Interviewer: The target is the probable chemoreceptor glutamine deamidase CheD from Haloferacales, and the binder is a 66-residue minibinder.
Target sequence: MTSADVDSPSNRSGCGYDGGSPNDVPRRKVGLSDAAVATDGSALVTSGLGSCLGVAVHHPSAGAGGLLHAMLPEASDHPGVDQKFVVQGVEALLAALADEGAPPDGLRAKLAGASEMIEFDRGPSAPSVGRRNVEAAERVLAANDVPVVAADTGGHRGRSLRFDTADGRLRVAYAGGDTRVL
Starting binder, the first template: SKEFLEKLIKLFKKNGVPIPQEVIDAYEKGESFEGEKEFVDFLEKSNLKDIDDLEIFVSFIFSKNQ

Here is the predicted structure of the unmutated complex.
């Protein structure tokens, strides 16, 4: 709080809003195999999205959002917490949002990540981990009636994300410094 | 650091997977990598035992260092 610690010189108030950065809201970091839900307008941030998938889910009416940083598509053959996996992690995130008063009806999802910057040879019919992560997210979100309204996946660049839970904007920063808003 | 890259090279060898040239190049150059702390967290959470785990780990590290 600088700006605002003592008072708000800024009780001119919504001022600075256009001159202010979204960086003035609280931020919560979401690491590998992790997720967070916010109902207070916090931004949720994550980095290191290579083949990992970021799943951002927003409930506009409830003012709630969540961000998942998942690594692998599904838990069947892999040990790990729910948030390591797209299927289990999305289900846990949706349950957490419902517990906060944001049930699936009204949720909207955005996907980012899942690059193919490092490709291991698995044979001719085996898709990359990144592609399988996207497919798993599409499947589990569809099974829960949550539409994917924007996506920025694939390619050969790593990504970092900032998800503004107040308005649902997902900011994607790429290697090289360019950015995009979904 | 070279210590980090040596651990990564050992993981590729242990799993019988060809080491990506990017890892070899970084090792020969003596590069340090942002994300070594996350490396420890990743090992604890992912139990790097197969090719999918290796791809995820490598792509995470390189995504932070592009």
Everything said here about structure or binding is computed, and no laboratory measurement stands behind it. The first replacement is S63N, near the end of the binder's helix 4. I would be glad to learn whether this variant is expected to keep, gain or lose binding.

Designer: Likely to lose binding, so the template stays. In the template, the binder's S63 touches target G48 and hydrogen-bonds to its backbone. N63 still touches G48 and reaches target G158, but that hydrogen bond is gone. Nearby, binder E55 and K64 lose hydrogen bonds to target S51 and S47, and F60 loses touch with L32. My inference is that the larger asparagine fits less comfortably here.

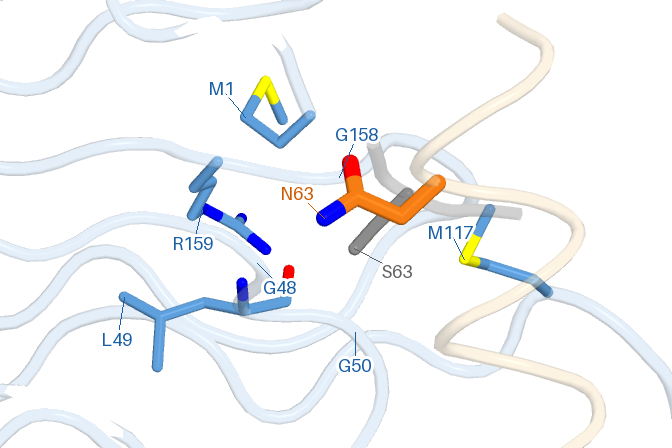
S63N in close-up, with the old side chain in gray, the new one in orange and target residues, including G48 and G158, in blue. Dashes in these pictures mark polar contacts in a single prediction; the text goes by what most predictions agree on, which may be fewer bonds.

Interviewer: Next is F42H, in helix 3 of the binder. Is its predicted binding weaker than the template's?

Designer: No, comparable binding is predicted, and the template is kept. F42 lies against target L32 and M71, two nonpolar residues. The smaller, more polar H42 has no steady contact with the target. Since the prediction hardly moves, the phenylalanine's contacts there probably contribute little.

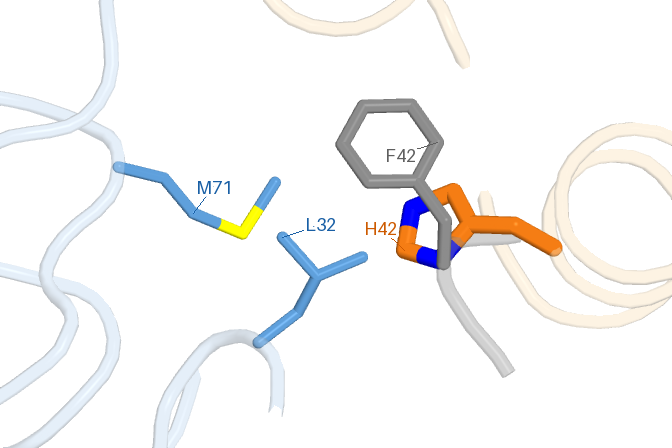
F42H in close-up, beside target residues L32 and M71.

Interviewer: How does K64L look for binding? It is in helix 4, right after S63.

Designer: Promising: binding is predicted to improve, and K64L becomes part of the template. K64 hydrogen-bonds to target S47 and touches G48. L64 gives up the hydrogen bond but rests against both residues. Elsewhere, binder P18 gains contact with target D121, and P20 and E22 with I118, while V17 loses F120 and F42 loses L32 and M71. A nonpolar side chain may simply suit this close contact better than a charged one.

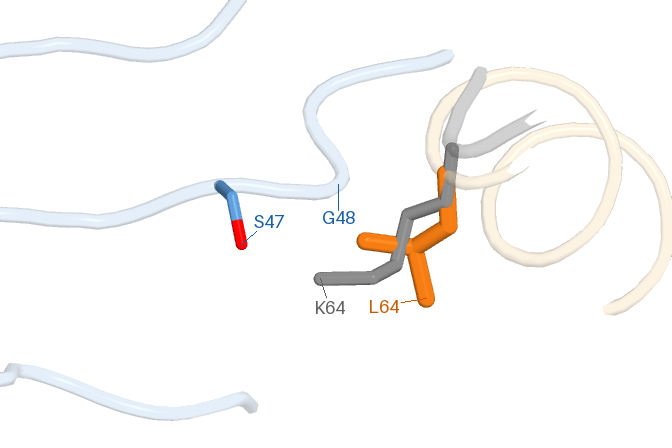
K64L in close-up, beside target residues S47 and G48.

Interviewer: Three replacements come together now, all in helix 4: I51W, D53L and S59Y. Is this variant likely to strengthen binding?

Designer: No, it is predicted to weaken it, and by a large margin, so the template is unchanged. There, I51 touches target F120 and R122, D53 hydrogen-bonds to H78, and S59 sits against G50 and M117 while hydrogen-bonding to S51. With all three replaced, the prediction no longer settles on a reliable placement, so there are no new contacts to interpret. The added bulk of W51 and Y59 may be hard to accommodate, but nothing here separates the three.

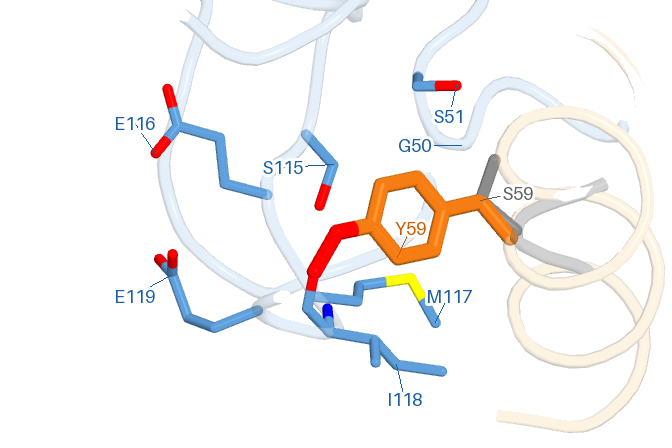
S59Y in close-up, beside target residues G50, S51 and M117.

Interviewer: Does I51R + F60H, again in helix 4, undermine what the template already does well?

Designer: Yes, it is predicted to undermine it, and the template stays. R51 trades the isoleucine's contacts with target F120 and R122 for a hydrogen bond to the backbone of D121. H60 keeps the phenylalanine's contacts with L32 and G48 and adds a hydrogen bond to the backbone of G48. Binder E55 loses its contact with S51 and its hydrogen bond to the backbone of V129. Placing a positive charge in the neighborhood of target R122 is a plausible cause, though this pair cannot show which replacement matters.

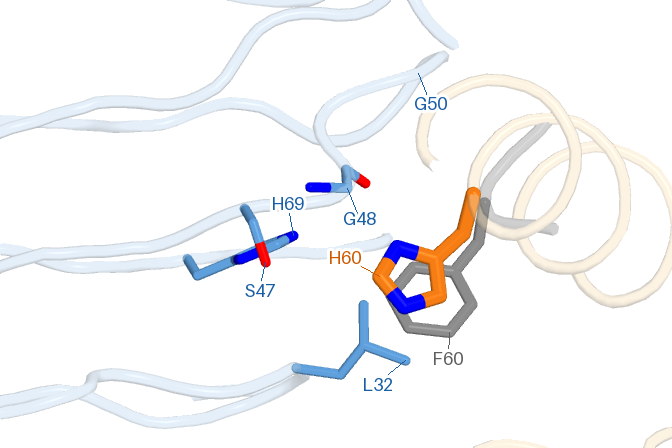
F60H in close-up, beside target residues L32, G48 and H69.

Interviewer: Then take I51R alone. Is it expected to keep, gain or lose binding?

Designer: Likely to lose it, so the template carries on without it. R51 again hydrogen-bonds to the backbone of target D121, but now lies close to R122, which has the same charge. Binder D53 gains a salt bridge with target K84, while F12 loses its contact with F120 and D52 its contact with V129. Repulsion between the two arginines is the likeliest reason. I51R is therefore enough to weaken the prediction by itself, and the effect of F60H stays open.

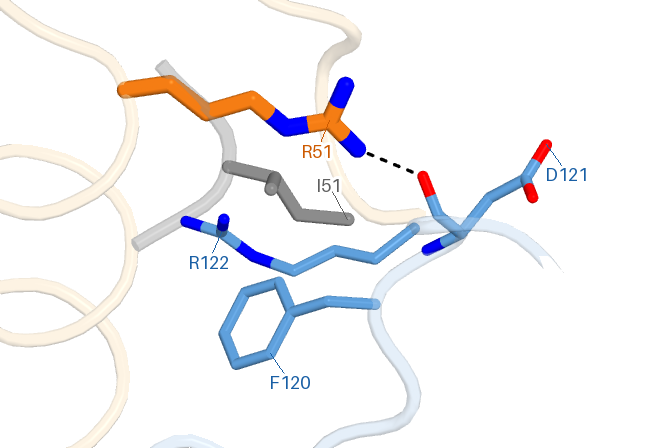
I51R in close-up, beside target residues F120, D121 and R122.

Interviewer: The next variant is L48I + I56A + F60H, with position 48 in a loop and the others in helix 4. Is it predicted to bind less well than the template?

Designer: Yes, a loss of binding is predicted, and the template is kept. Position 48 has no steady target contact before or after. I56 touches target S51, C52, M71 and V129, whereas A56 keeps only M71. H60 still touches L32 and G48 and hydrogen-bonds to the backbone of G48. Binder P20 also loses its contacts with I118 and F120. Histidine may be too polar a partner for L32, but with three replacements at once that is only a possibility.

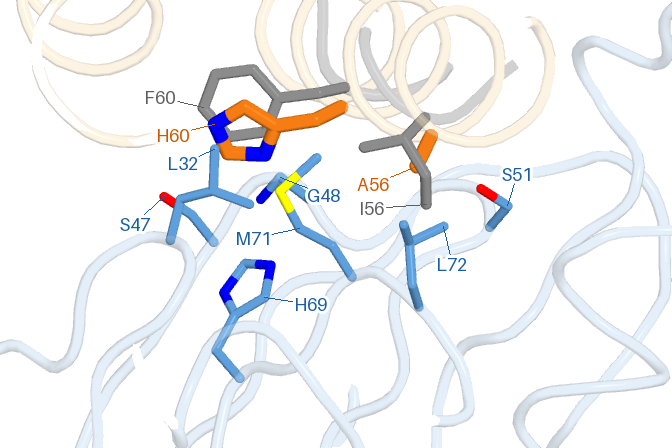
I56A and F60H in close-up, beside target residues L32, G48 and M71.

Interviewer: How does P18M + E22H + I56F look? P18 is in a loop, E22 in helix 2 and I56 in helix 4.

Designer: Poor; binding is predicted to deteriorate badly, and the template stays. In it, P18 touches target D121, E22 touches I118 and hydrogen-bonds to the backbone of E119, and I56 touches S51, C52, M71 and V129. The variant yields no dependable placement, so its contacts cannot be read. Phenylalanine may be too large at position 56, but the blame cannot be assigned.

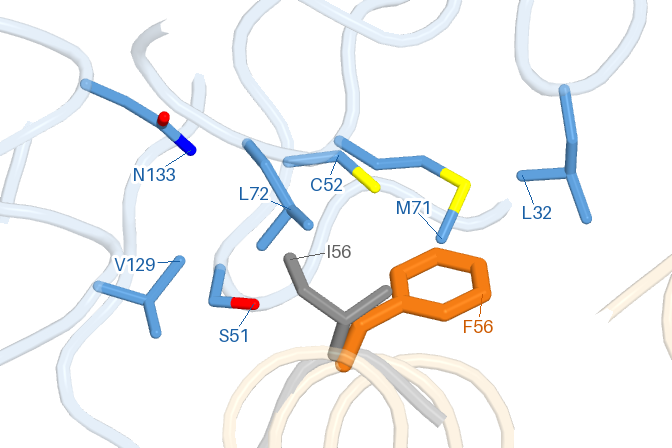
I56F in close-up, beside target residues S51, C52, M71 and V129.

Interviewer: Is D53E + I56A + S63A, all in helix 4, likely to strengthen binding?

Designer: Yes, that is the prediction, and all three replacements enter the template. D53 hydrogen-bonds to target H78; E53 instead forms a salt bridge with K84 and touches L72. A56 keeps only the M71 contact. A63 loses the serine's hydrogen bond to the backbone of G48 but touches G48 and L49. Binder V17 and L54 also gain contact with F120. The new pairing of opposite charges at K84 is a reasonable explanation, but no replacement is tested alone.

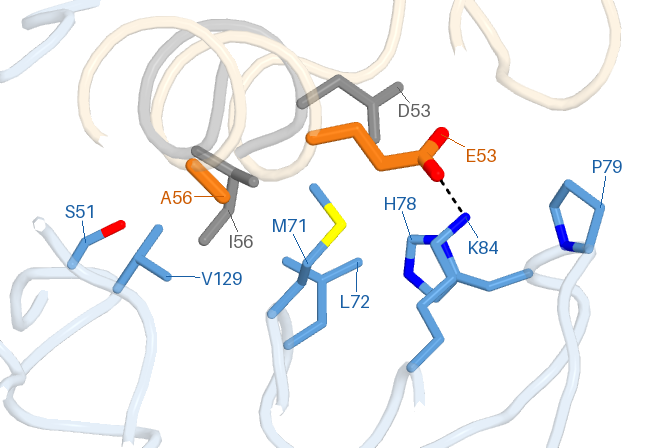
D53E and I56A in close-up, beside target residues M71, L72, H78 and K84.

Interviewer: F4L + F39P puts replacements in helix 1 and helix 3. Does it undermine what the template does well?

Designer: No, it is predicted to build on it, and both replacements are carried forward. Neither position has a steady target contact, before or after. Elsewhere, binder E38 gains a hydrogen bond to the backbone of target L32, and F42 regains L32 and M71, while V17 and L54 lose F120. These shifts run both ways, and the contacts do not clearly explain the gain.

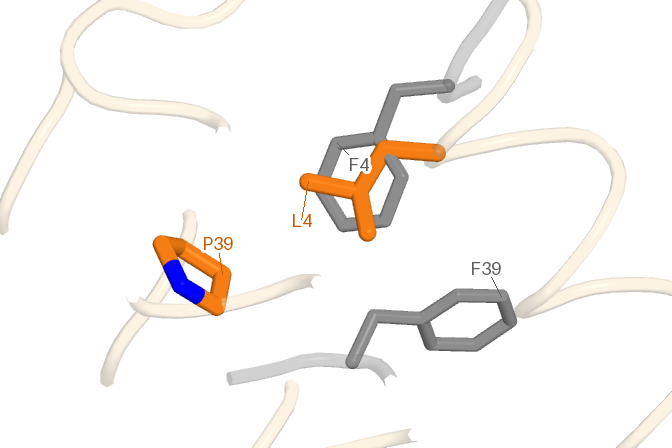
F4L and F39P in close-up, with no target residue near enough to be drawn.

Interviewer: Back in helix 4, the variant is E55D + A56K + A63E. Is it expected to keep, gain or lose binding?

Designer: Likely to lose it, by a large margin, so the template is unchanged. There, E55 touches target F120 and V129 and forms a salt bridge with R122; A56 touches M71; and A63 touches G48, L49 and M117. The variant has no trustworthy placement to compare. Putting charged side chains where small alanines meet nonpolar residues such as M71 and M117 is a likely problem, but the three replacements are not separated.

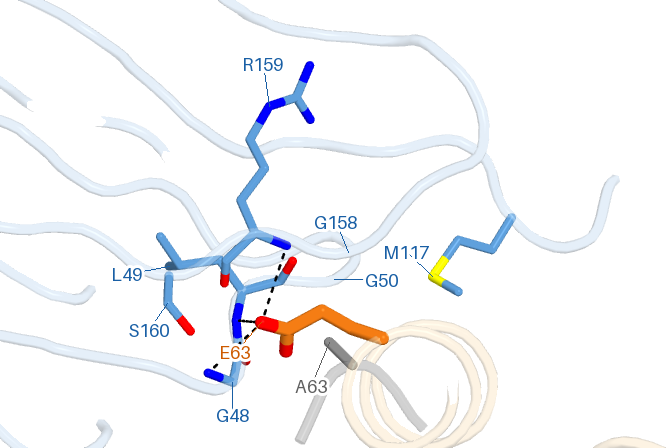
A63E in close-up, beside target residues G48, L49 and M117.

Interviewer: Is E53R predicted to bind less well than the template?

Designer: Yes, a large loss of binding is predicted, and E53 stays. E53 touches target H78 and forms a salt bridge with K84. R53 loses both and leaves its positive charge close to that lysine. Binder L54 gains contact with F120, which evidently does not compensate. With a single replacement the inference is fairly direct: attraction has probably become repulsion.

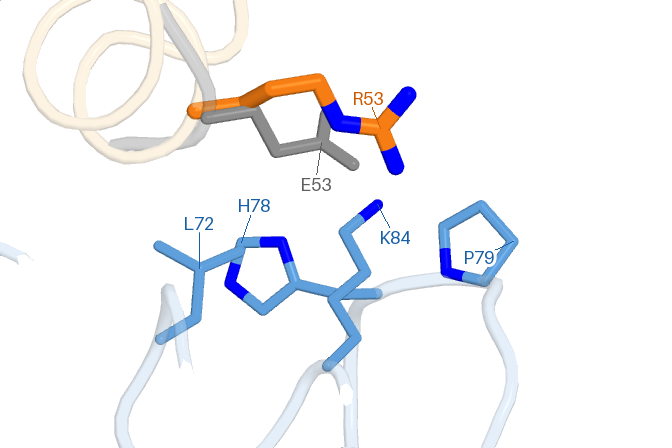
E53R in close-up, beside target residues H78 and K84.

Interviewer: How does E38Q + I51L + E55D look, with the first in helix 3 and the others in helix 4?

Designer: Poor; the predicted loss is large, and the template stays. E38 forms a salt bridge with target K29 and hydrogen-bonds to the backbone of L32; Q38 only grazes L32. L51 has slight contact with F120, D121 and R122. D55 keeps the glutamate's contacts and its salt bridge with R122, and adds a hydrogen bond to S51. Losing the charge that faces K29 is a plausible cause, though not an isolated one.

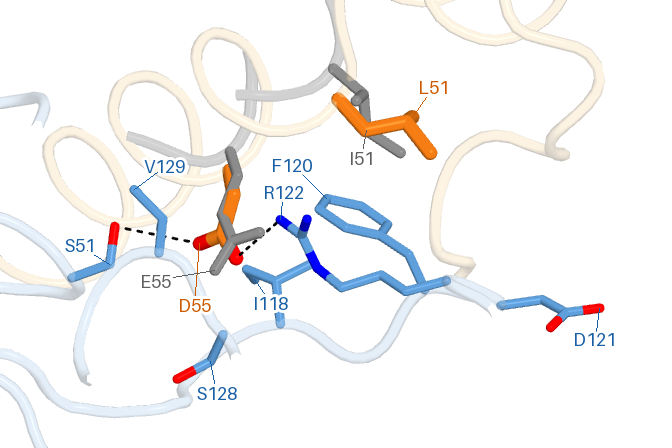
I51L and E55D in close-up, beside target residues S51, F120, R122 and V129.

Interviewer: Is L54K, also in helix 4, likely to strengthen binding?

Designer: No, it is predicted to weaken it, so the template is kept. Both L54 and K54 have only slight contact with target F120. Around them, binder E55 gains contacts with I118 and E119, while F12 loses F120 and P20 loses both I118 and F120. A charged lysine may be a poorer neighbor for this aromatic, nonpolar patch.

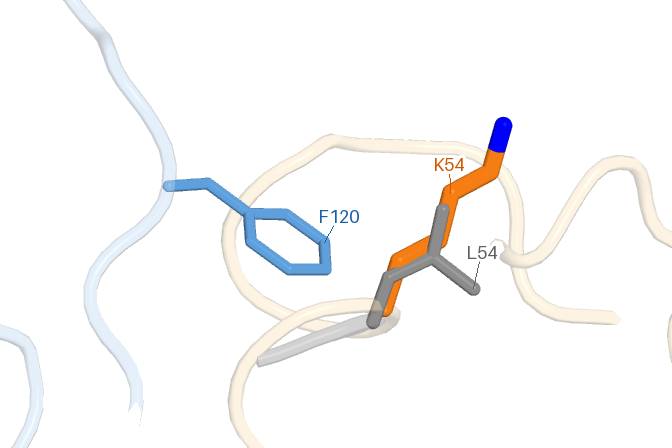
L54K in close-up, beside target residue F120.

Interviewer: Does D52N + F62L, in the same helix, undermine the template?

Designer: Yes, it is predicted to undermine it severely, and neither replacement is kept. D52 forms salt bridges with target R122 and R132 and touches V129. N52 keeps V129 but offers the arginines only hydrogen bonds. F62 lies against I118, while L62 has just a light touch on I118 and M117. Binder D50 also loses its hydrogen bond to H78. The missing negative charge opposite two arginines probably matters, but F62L may contribute.

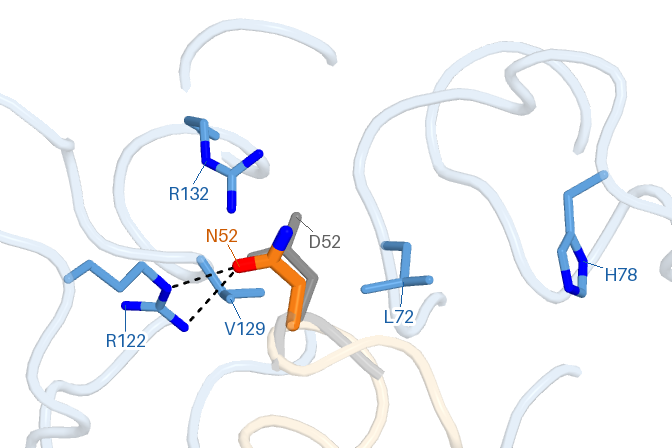
D52N in close-up, beside target residues R122, V129 and R132.

Interviewer: Position 51 returns with I51S. Is it expected to keep, gain or lose binding?

Designer: Likely to keep it, with no clear difference, so the template retains I51. S51 has no steady target contact, whereas I51 touches target F120 and R122. Binder F12 loses F120, and D52 loses its salt bridge with R122. The isoleucine's contacts seem to be worth little, and the small, uncharged serine brings no repulsion toward R122.

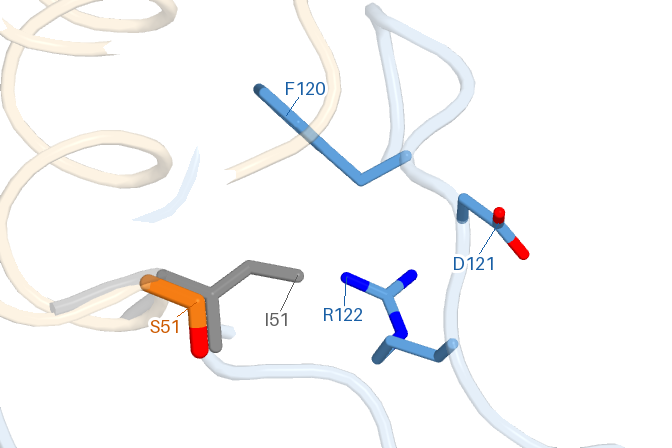
I51S in close-up, beside target residues F120 and R122.

Interviewer: F12W swaps one aromatic residue for a larger one in helix 1. Is it predicted to bind less well than the template?

Designer: Yes, a large loss of binding is predicted, and F12 stays. Both F12 and W12 touch target F120. Binder E53 gains contact with L72, and Q66 loses M117. The extra size of tryptophan may be awkward, but the contacts do not explain so large a drop.

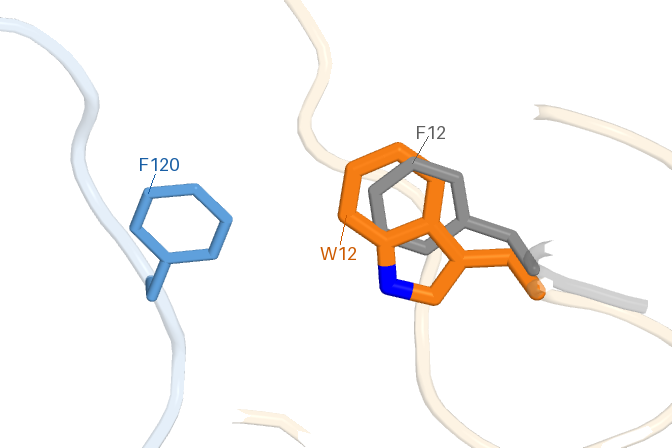
F12W in close-up, beside target residue F120.

Interviewer: How does G35D look, in a loop of the binder?

Designer: Promising: binding is predicted to improve, and D35 joins the template. Neither G35 nor D35 has a steady target contact, and no other contact changes, so the interface offers no explanation.

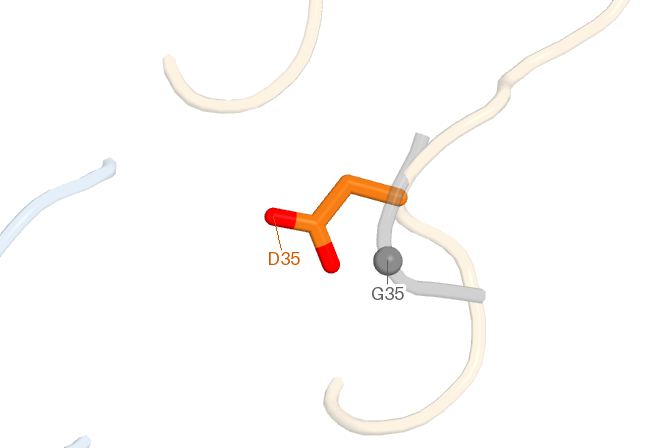
G35D in close-up, with no target residue near enough to be drawn.

Interviewer: Which design is the overall best?

Designer: The one with G35D, which carries F4L, G35D, F39P, D53E, I56A, S63A and K64L. It is predicted to bind far better than the starting design.
Final binder: SKELLEKLIKLFKKNGVPIPQEVIDAYEKGESFEDEKEPVDFLEKSNLKDIDELEAFVSFIFALNQ

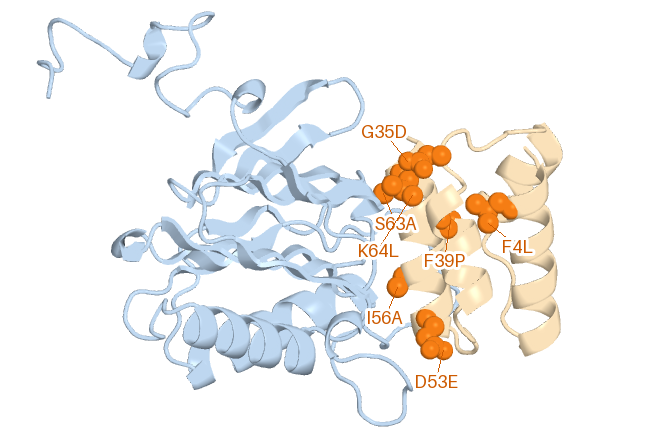
The whole final complex, with the target in pale blue, the binder in pale orange and the side chains that differ from the start as orange spheres.

Interviewer: What, then, does this target want from a binder?

Designer: The predictions favor a helix 4 that carries most of the interface, with acids facing the target's positive charges. E53 pairs with target K84, and its reversal to arginine is the clearest warning. D52 faces R122 and R132, E55 faces R122, and helix 3 adds E38 opposite K29. Keeping those acids is sensible, though D52N, E38Q and E55D were only tried alongside other replacements.

The end of helix 4 favors small or nonpolar side chains. L64 suits target S47 and G48. Position 63, against G48, seems to want something small: asparagine weakens the prediction, alanine sits in an improved variant, and glutamate in one predicted to do far worse. Alanine is acceptable at 56 in the final setting, while the variants with phenylalanine or lysine there are predicted to do badly. S59, which hydrogen-bonds to S51, and F60, which touches L32, G48 and H69, are best left alone, although neither has been tested by itself.

Around target F120, F12 is worth keeping and L54 is predicted to serve better than lysine. Position 51 tolerates serine but not arginine, so the thing to avoid there is positive charge near R122. F42 appears replaceable, at least by histidine in the starting design.

Finally, F4L with F39P, and G35D, improve the prediction without touching the target. Positions away from the interface deserve testing too, even when the contacts cannot say why they help.